The starting design is a 71-residue minibinder directed at the ChsH2 C-terminal OB-fold domain-containing protein of Steroidobacter denitrificans. All structures and binding outcomes described here are computed, not measured.

Target sequence: MKRRHIAPDLFEETSAGPRLVGGRNKTDGRVVFPLPGGSERELYERMLLGSKGTLWGWTVQRFRPGSPPYAGAGKDDFRPFVVGFLSIPDEVIVEGYIEAEPDTLRVGQPMELTTRVFSTNADGTEVTIYAFRPTI

Starting binder: QEMTFKELTEELFYLFIYMLSYSISSFSDKELEEMRKLMEETTEAAEKEDIKALKKVLEKAKEMFKRFIKR

Here is the predicted structure of the unmutated complex.
């Protein structure tokens, strides 16, 4: 079984678990995520970000996106999801999916990086994405 | 003419995502705290289905977005 990330060089597996791939600005030391590509790439040194942080804020998508609304897609298979923003100490605030129910969340809540299967291709290759979950 | 609960919450969701995904490193600490408070107000208003509160938060978020696109 093969695995592939949803986007190249967004996160990488290490012996201690997954890590996000960010950049440190060579001039002022500011940390960003994701690591920029193209002409801006040269401005940054590639770095692995911390895998734990605190919940800075979040927003909830409560309704199935409007397109295509008339294709017979009812609400029965749509579940509200949370996009949150994690403050990684001394680094950066990172956007990602939050694996928790919205009504259980609190600002400042400890969170950790995780991965999950987003989809499986026809050849059996699993596509993974990163997410965040409350630290147990 | 009047925005529904669904329309208000969806517009706020995408507005926050757009501003934070593309510009979080460009916001000052004060601007980030303003954004965080707006998201908190949105959550509270949405839990109460408070259309008036959601409209007020949306107007504030749009004004913040205007400041963002001017830089």

The binder lays two helices against the target's strands and an adjoining loop. In helix 1, F5, K6 and E10 rest on target F63, while F13, I17 and L20 cover a largely hydrophobic surface that includes target W56, T59, V83 and F85. Binder Y14 and S21 hydrogen-bond to target Q61 and E95, respectively. Binder loop residue I24 touches target I93, and L32, M35, R36 and M39 of helix 2 gather around target W56.

Each step makes substitutions in the binder and is compared with the reference, the best design so far.

## Step 1: F5L/I17K

What does F5L/I17K, in helix 1, do to the starting design?

Prediction: Computed binding goes down sharply, and the variant cannot be placed reliably on the target. In the reference, F5 rests on target F63, and I17 on target T59, V83, F85 and E95. Burying a lysine's charge on that mostly uncharged patch is a plausible cause, though F5L may contribute.

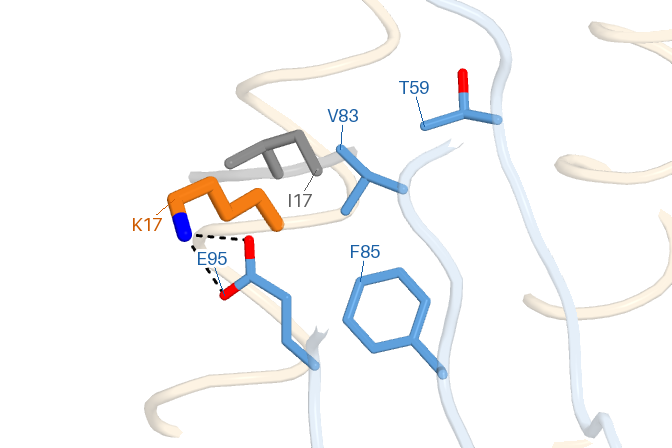
I17K beside target T59, V83, F85 and E95, with the old side chain gray, the new one orange and target residues blue. Dashes in these pictures mark polar contacts in a single prediction; the text goes by what most predictions agree on, which may be fewer bonds.

## Step 2: K6F/F13L

How does K6F/F13L, also in helix 1, compare?

Prediction: It comes out far behind in the prediction, with no dependable pose. K6 lies against target F63, while F13 spans target T59, V60, Q61, F81 and V83. Leucine may be too small to replace that ring, but the two substitutions cannot be judged separately.

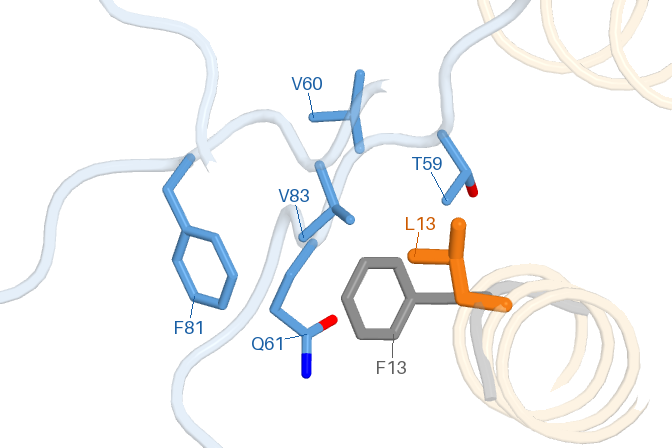
F13L, laid onto the earlier design's pose, with target T59, V60, Q61, F81 and V83.

## Step 3: F16W

What follows from enlarging a helix 1 ring with F16W?

Prediction: Computed binding holds about level, so the reference stays. Tryptophan settles against target T59, which phenylalanine only grazes. Binder M39 gains contact with target W58, while binder I17 leaves target F85. The larger ring appears to fit without a net benefit.

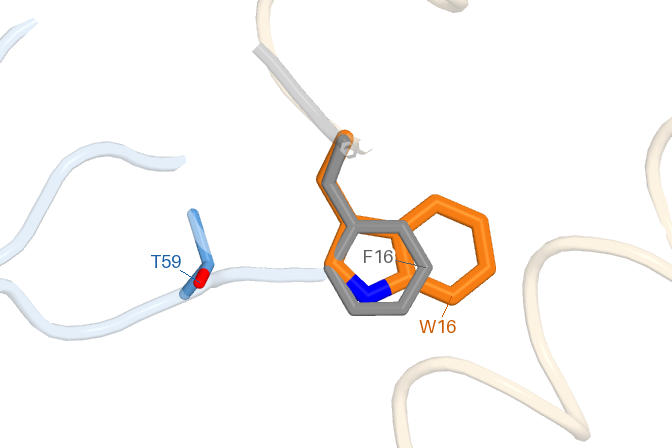
F16W next to target T59.

## Step 4: I24V/L32A

What happens when I24V/L32A shortens side chains in the loop and helix 2?

Prediction: The variant roughly ties in the prediction and is not kept. V24 retains target I93 and adds target W56, while A32 still reaches W56. Binder F27 also moves onto W56 as M39 leaves it, suggesting that neighbors can rearrange around smaller side chains.

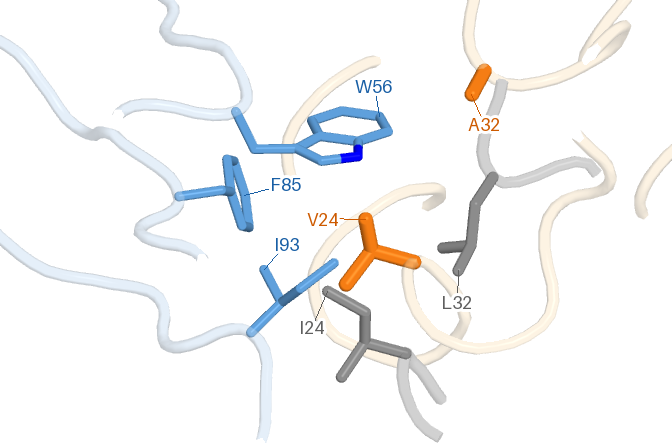
I24V and L32A with target W56, F85 and I93.

## Step 5: T43N

How does T43N, in helix 2, affect the design?

Prediction: Computed binding goes up by a wide margin, and this becomes the reference. Threonine only brushes target W58 and R62. Asparagine packs against W58 and hydrogen-bonds to its backbone. Its amide probably has the reach and geometry to satisfy an exposed backbone group on that strand, outweighing the loss of contact between binder I17 and target F85.

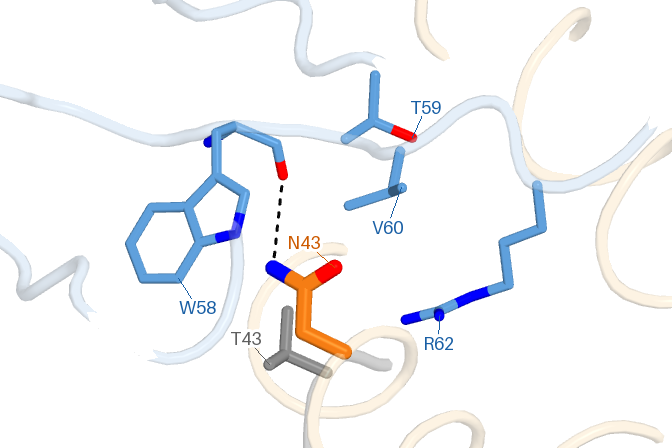
T43N alongside target W58, T59, V60 and R62.

## Step 6: F27M/R36Q

Where does F27M/R36Q, in the loop and helix 2, leave the design?

Prediction: It comes out ahead in the prediction and becomes the reference. Position 27 has no lasting target contact with either side chain. Q36 keeps arginine's packing on target W56 and adds a hydrogen bond to its backbone, while the backbone of binder S25 gains one to target R30. These bonds could explain the gain, though neither substitution is tested alone.

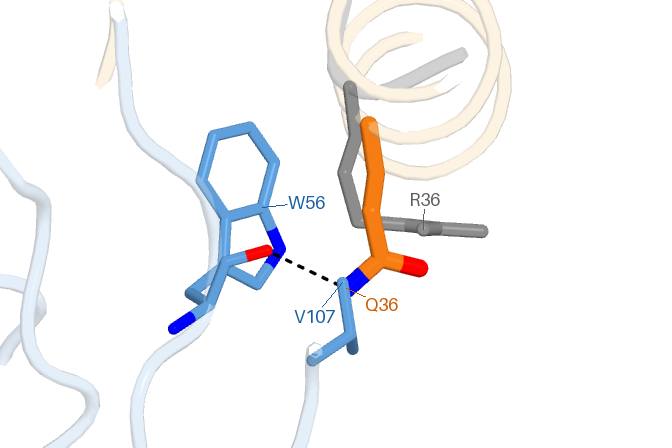
R36Q with target W56 and V107.

## Step 7: F16D/N43E

What is the effect of placing an acid in each helix with F16D/N43E?

Prediction: Computed binding goes down steeply. D16 gives up most of the packing that F16 now has on target T59. E43 still touches target W58, but trades the bond to its backbone for one to the backbone of target V60 and a salt bridge with target R62. Those new pairings evidently do not compensate, and either acid could be costly to bury.

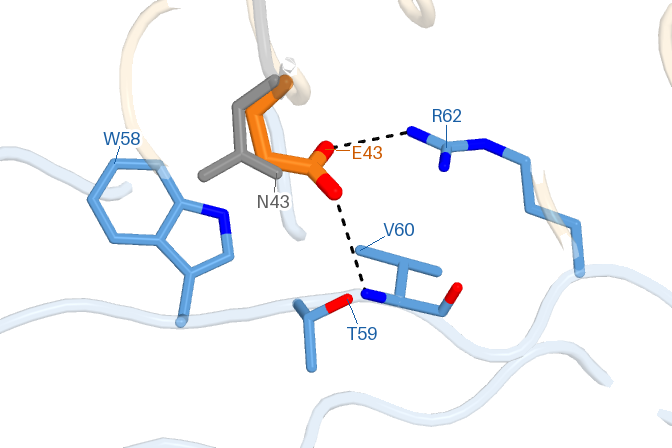
N43E with target W58, T59, V60 and R62.

## Step 8: K6E

What does reversing a helix 1 charge with K6E do?

Prediction: Computed binding is essentially unchanged, and K6 stays. Glutamate rests on target F63 as lysine does, and binder T9 picks up target R62. This contact probably depends more on the side chain's carbon stem than on its charge.

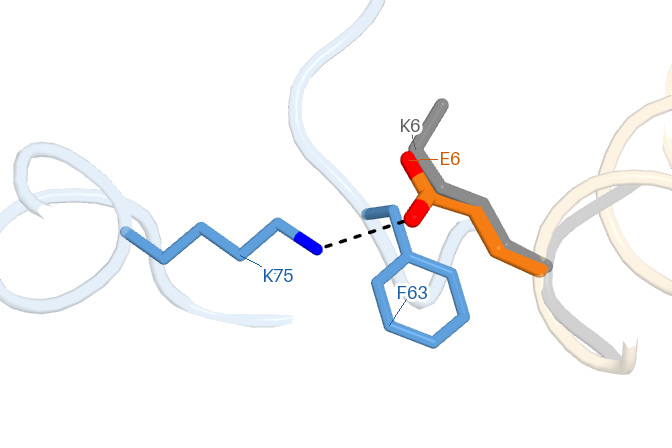
K6E near target F63 and K75.

## Step 9: M39F/A46S

How does helix 2 respond to M39F/A46S?

Prediction: The pair comes out well behind in the prediction, a large setback. F39 keeps methionine's contacts with target G57, W58, T59 and F85 and adds W56. Position 46 only skims target R62 either way. The contacts do not explain the drop, although a rigid ring might fit less comfortably than flexible methionine.

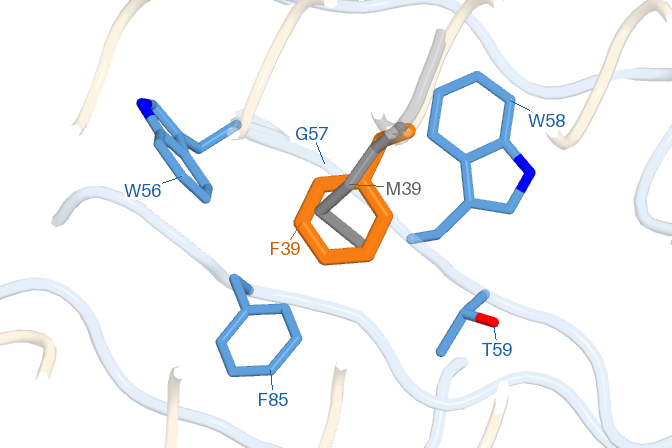
M39F among target W56, G57, W58, T59 and F85.

## Step 10: E49K

What comes of E49K, a charge reversal in a binder loop?

Prediction: It finishes about even in the prediction and is not adopted. Neither side chain makes steady contact with the target, which probably explains why the charge matters little.

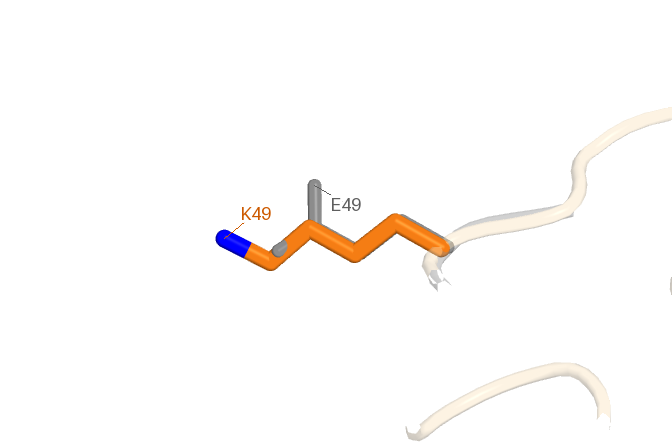
E49K, with no target residue close enough to be drawn.

## Step 11: K6A/F16L

How does K6A/F16L, in helix 1, fare?

Prediction: Computed binding goes down. A6 still meets target F63, but L16 largely loses target T59, and binder S25 loses its bond to target R30. With tryptophan tolerated at position 16, the result suggests a preference for a ring there, though K6A may share responsibility.

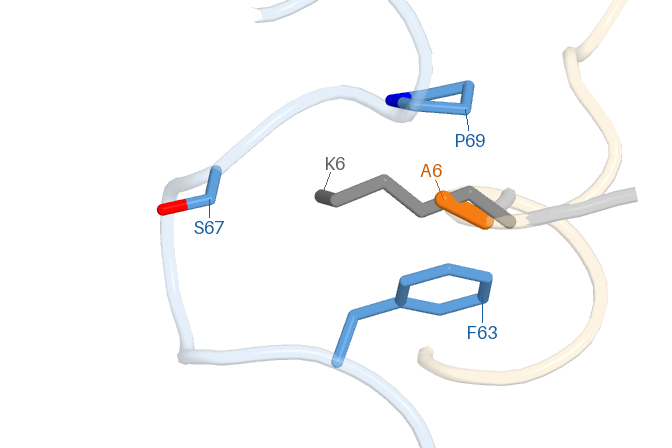
K6A near target F63, S67 and P69.

## Step 12: M39Q

What does M39Q, in helix 2, change?

Prediction: The variant comes out behind in the prediction. Glutamine keeps target G57 and hydrogen-bonds to the backbone of target W58, but loses methionine's packing on W58, T59 and F85. This site seems to suit a flexible nonpolar chain better than an amide, even one that finds a partner.

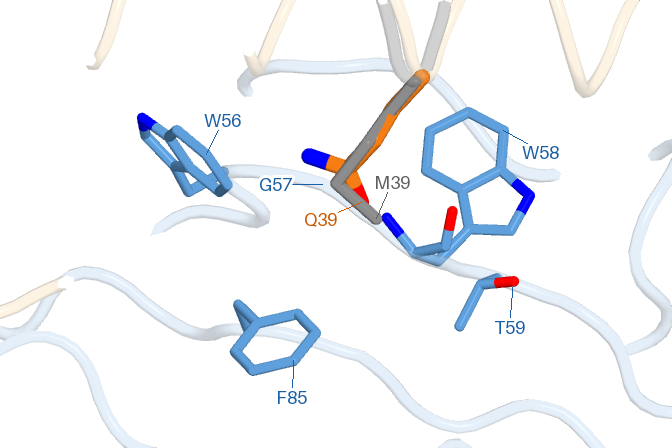
M39Q with target W56, G57, W58, T59 and F85.

## Step 13: E40K

What happens one position along, with E40K?

Prediction: Computed binding stays much the same, as does the reference. Lysine loses glutamate's contact with target V107. Binder M39 also leaves target T59 and F85, and binder S25 leaves target R30, so these individual contacts appear dispensable here.

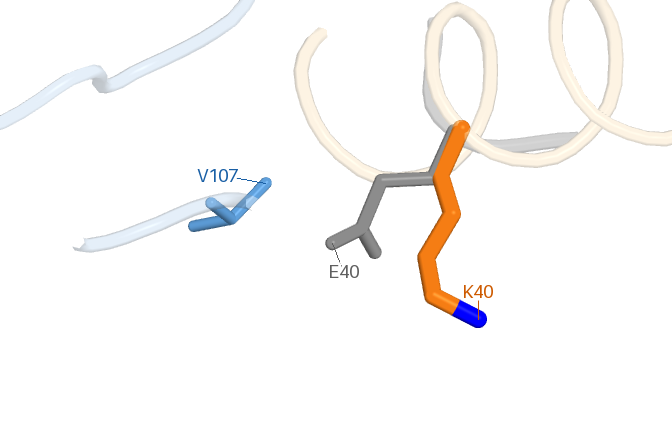
E40K near target V107.

## Step 14: F5M/L20M

How do the two helix 1 methionines of F5M/L20M compare?

Prediction: They draw roughly level in the prediction and are not retained. M5 keeps target F63 but loses R62, which binder T9 and A46 now touch. M20 covers target W56 and F85 as leucine does. Methionine seems an adequate hydrophobic stand-in at both sites.

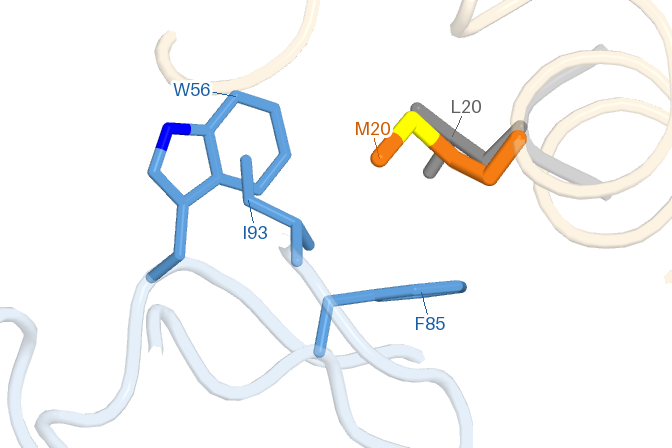
L20M with target W56, F85 and I93.

## Step 15: N43M

What results from N43M, in helix 2?

Prediction: Computed binding goes down heavily, and no reliable pose emerges. Methionine's side chain cannot reproduce asparagine's hydrogen bond to the backbone of target W58. Together with T43N, this single substitution supports the inference that a well-placed amide anchors helix 2.

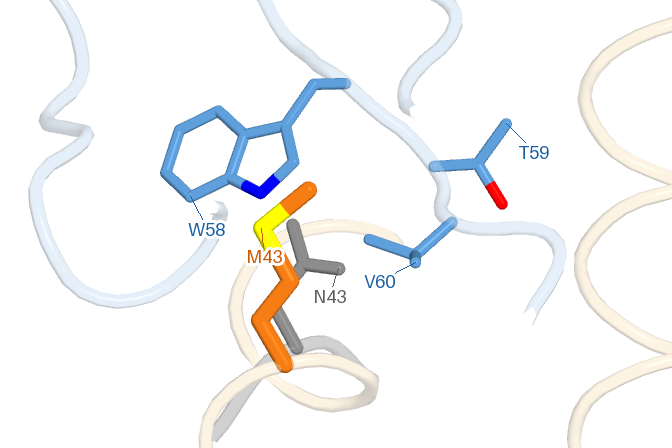
N43M, laid onto the earlier design's pose, with target W58, T59 and V60.

## Step 16: E10N/S25N

What do the asparagines of E10N/S25N do in helix 1 and the loop?

Prediction: This pair comes out ahead in the prediction and becomes the reference. N10 exchanges packing on target F63 for hydrogen bonds to target Q61 and the backbone of R64, while binder Y14 releases Q61. N25 keeps the backbone bond to target R30, packs on target I93 and bonds to the I93 backbone. Binder I24 also gains target W56 and F85. Either amide, or both, may be responsible.

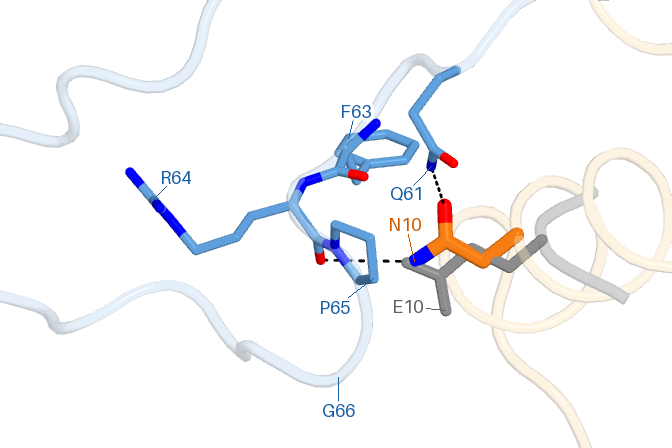
E10N with target Q61, F63, R64, P65 and G66.

## Step 17: K6E/E47K

How does K6E/E47K, reversing a charge in each helix, compare?

Prediction: Computed binding hardly moves, and the reference stands. E6 keeps target F63 but loses the packing and backbone hydrogen bond that K6 now makes with target S67. K47 still touches target D103, without glutamate's like-charge pairing. The effects may cancel, or both may be small.

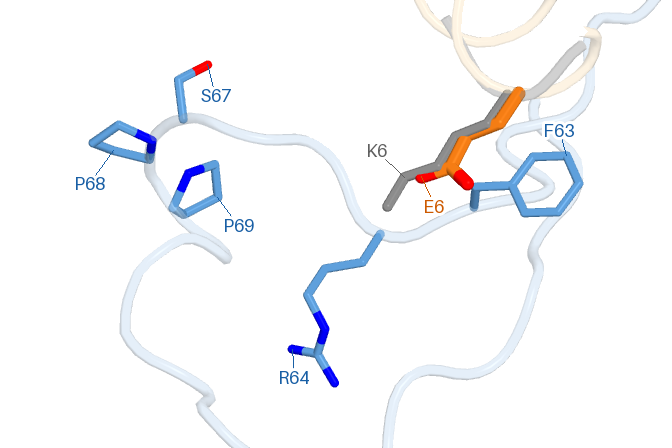
K6E with target F63, R64, S67, P68 and P69.

## What the target favors

The best design overall carries E10N/S25N/F27M/R36Q/T43N. It comes out far ahead of the start in the prediction, with a confidently modelled interface.

Final binder: QEMTFKELTNELFYLFIYMLSYSINSMSDKELEEMQKLMEETNEAAEKEDIKALKKVLEKAKEMFKRFIKR

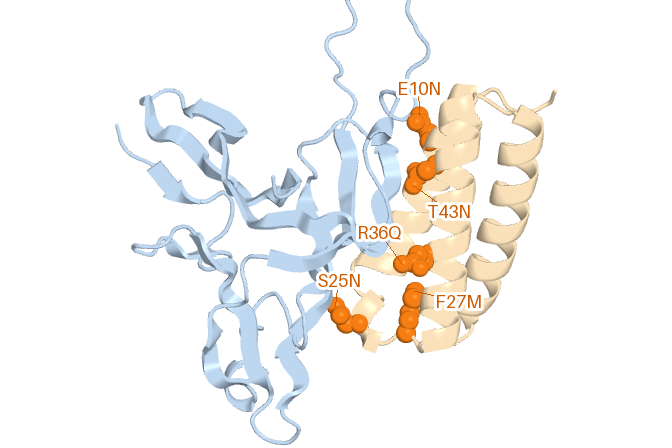
The final complex, with the target pale blue, the binder pale orange and side chains that differ from the start as orange spheres.

The predictions favor a hydrophobic center surrounded by neutral amides that hydrogen-bond to the target's backbone. The clearest case is binder N43 against target W58. Binder Q36, N10 and N25 repeat the pattern at target W56, R64 and I93, although each arrives as part of a pair.

In the center, the predictions favor keeping aromatic rings at binder positions 13 and 16 over target T59 and its surroundings, and nonpolar chains at 17, 20 and 24 across target V83, F85 and I93. Position 39 does best with methionine among the residues tried. Charge reversals at 6, 40, 47 and 49 make little predicted difference.

The changes to avoid are replacing N43 and putting glutamine at 39. On the weaker evidence of paired substitutions, the predictions also disfavor charges at 16 or 17, smaller side chains at 13 or 16, and phenylalanine at 39.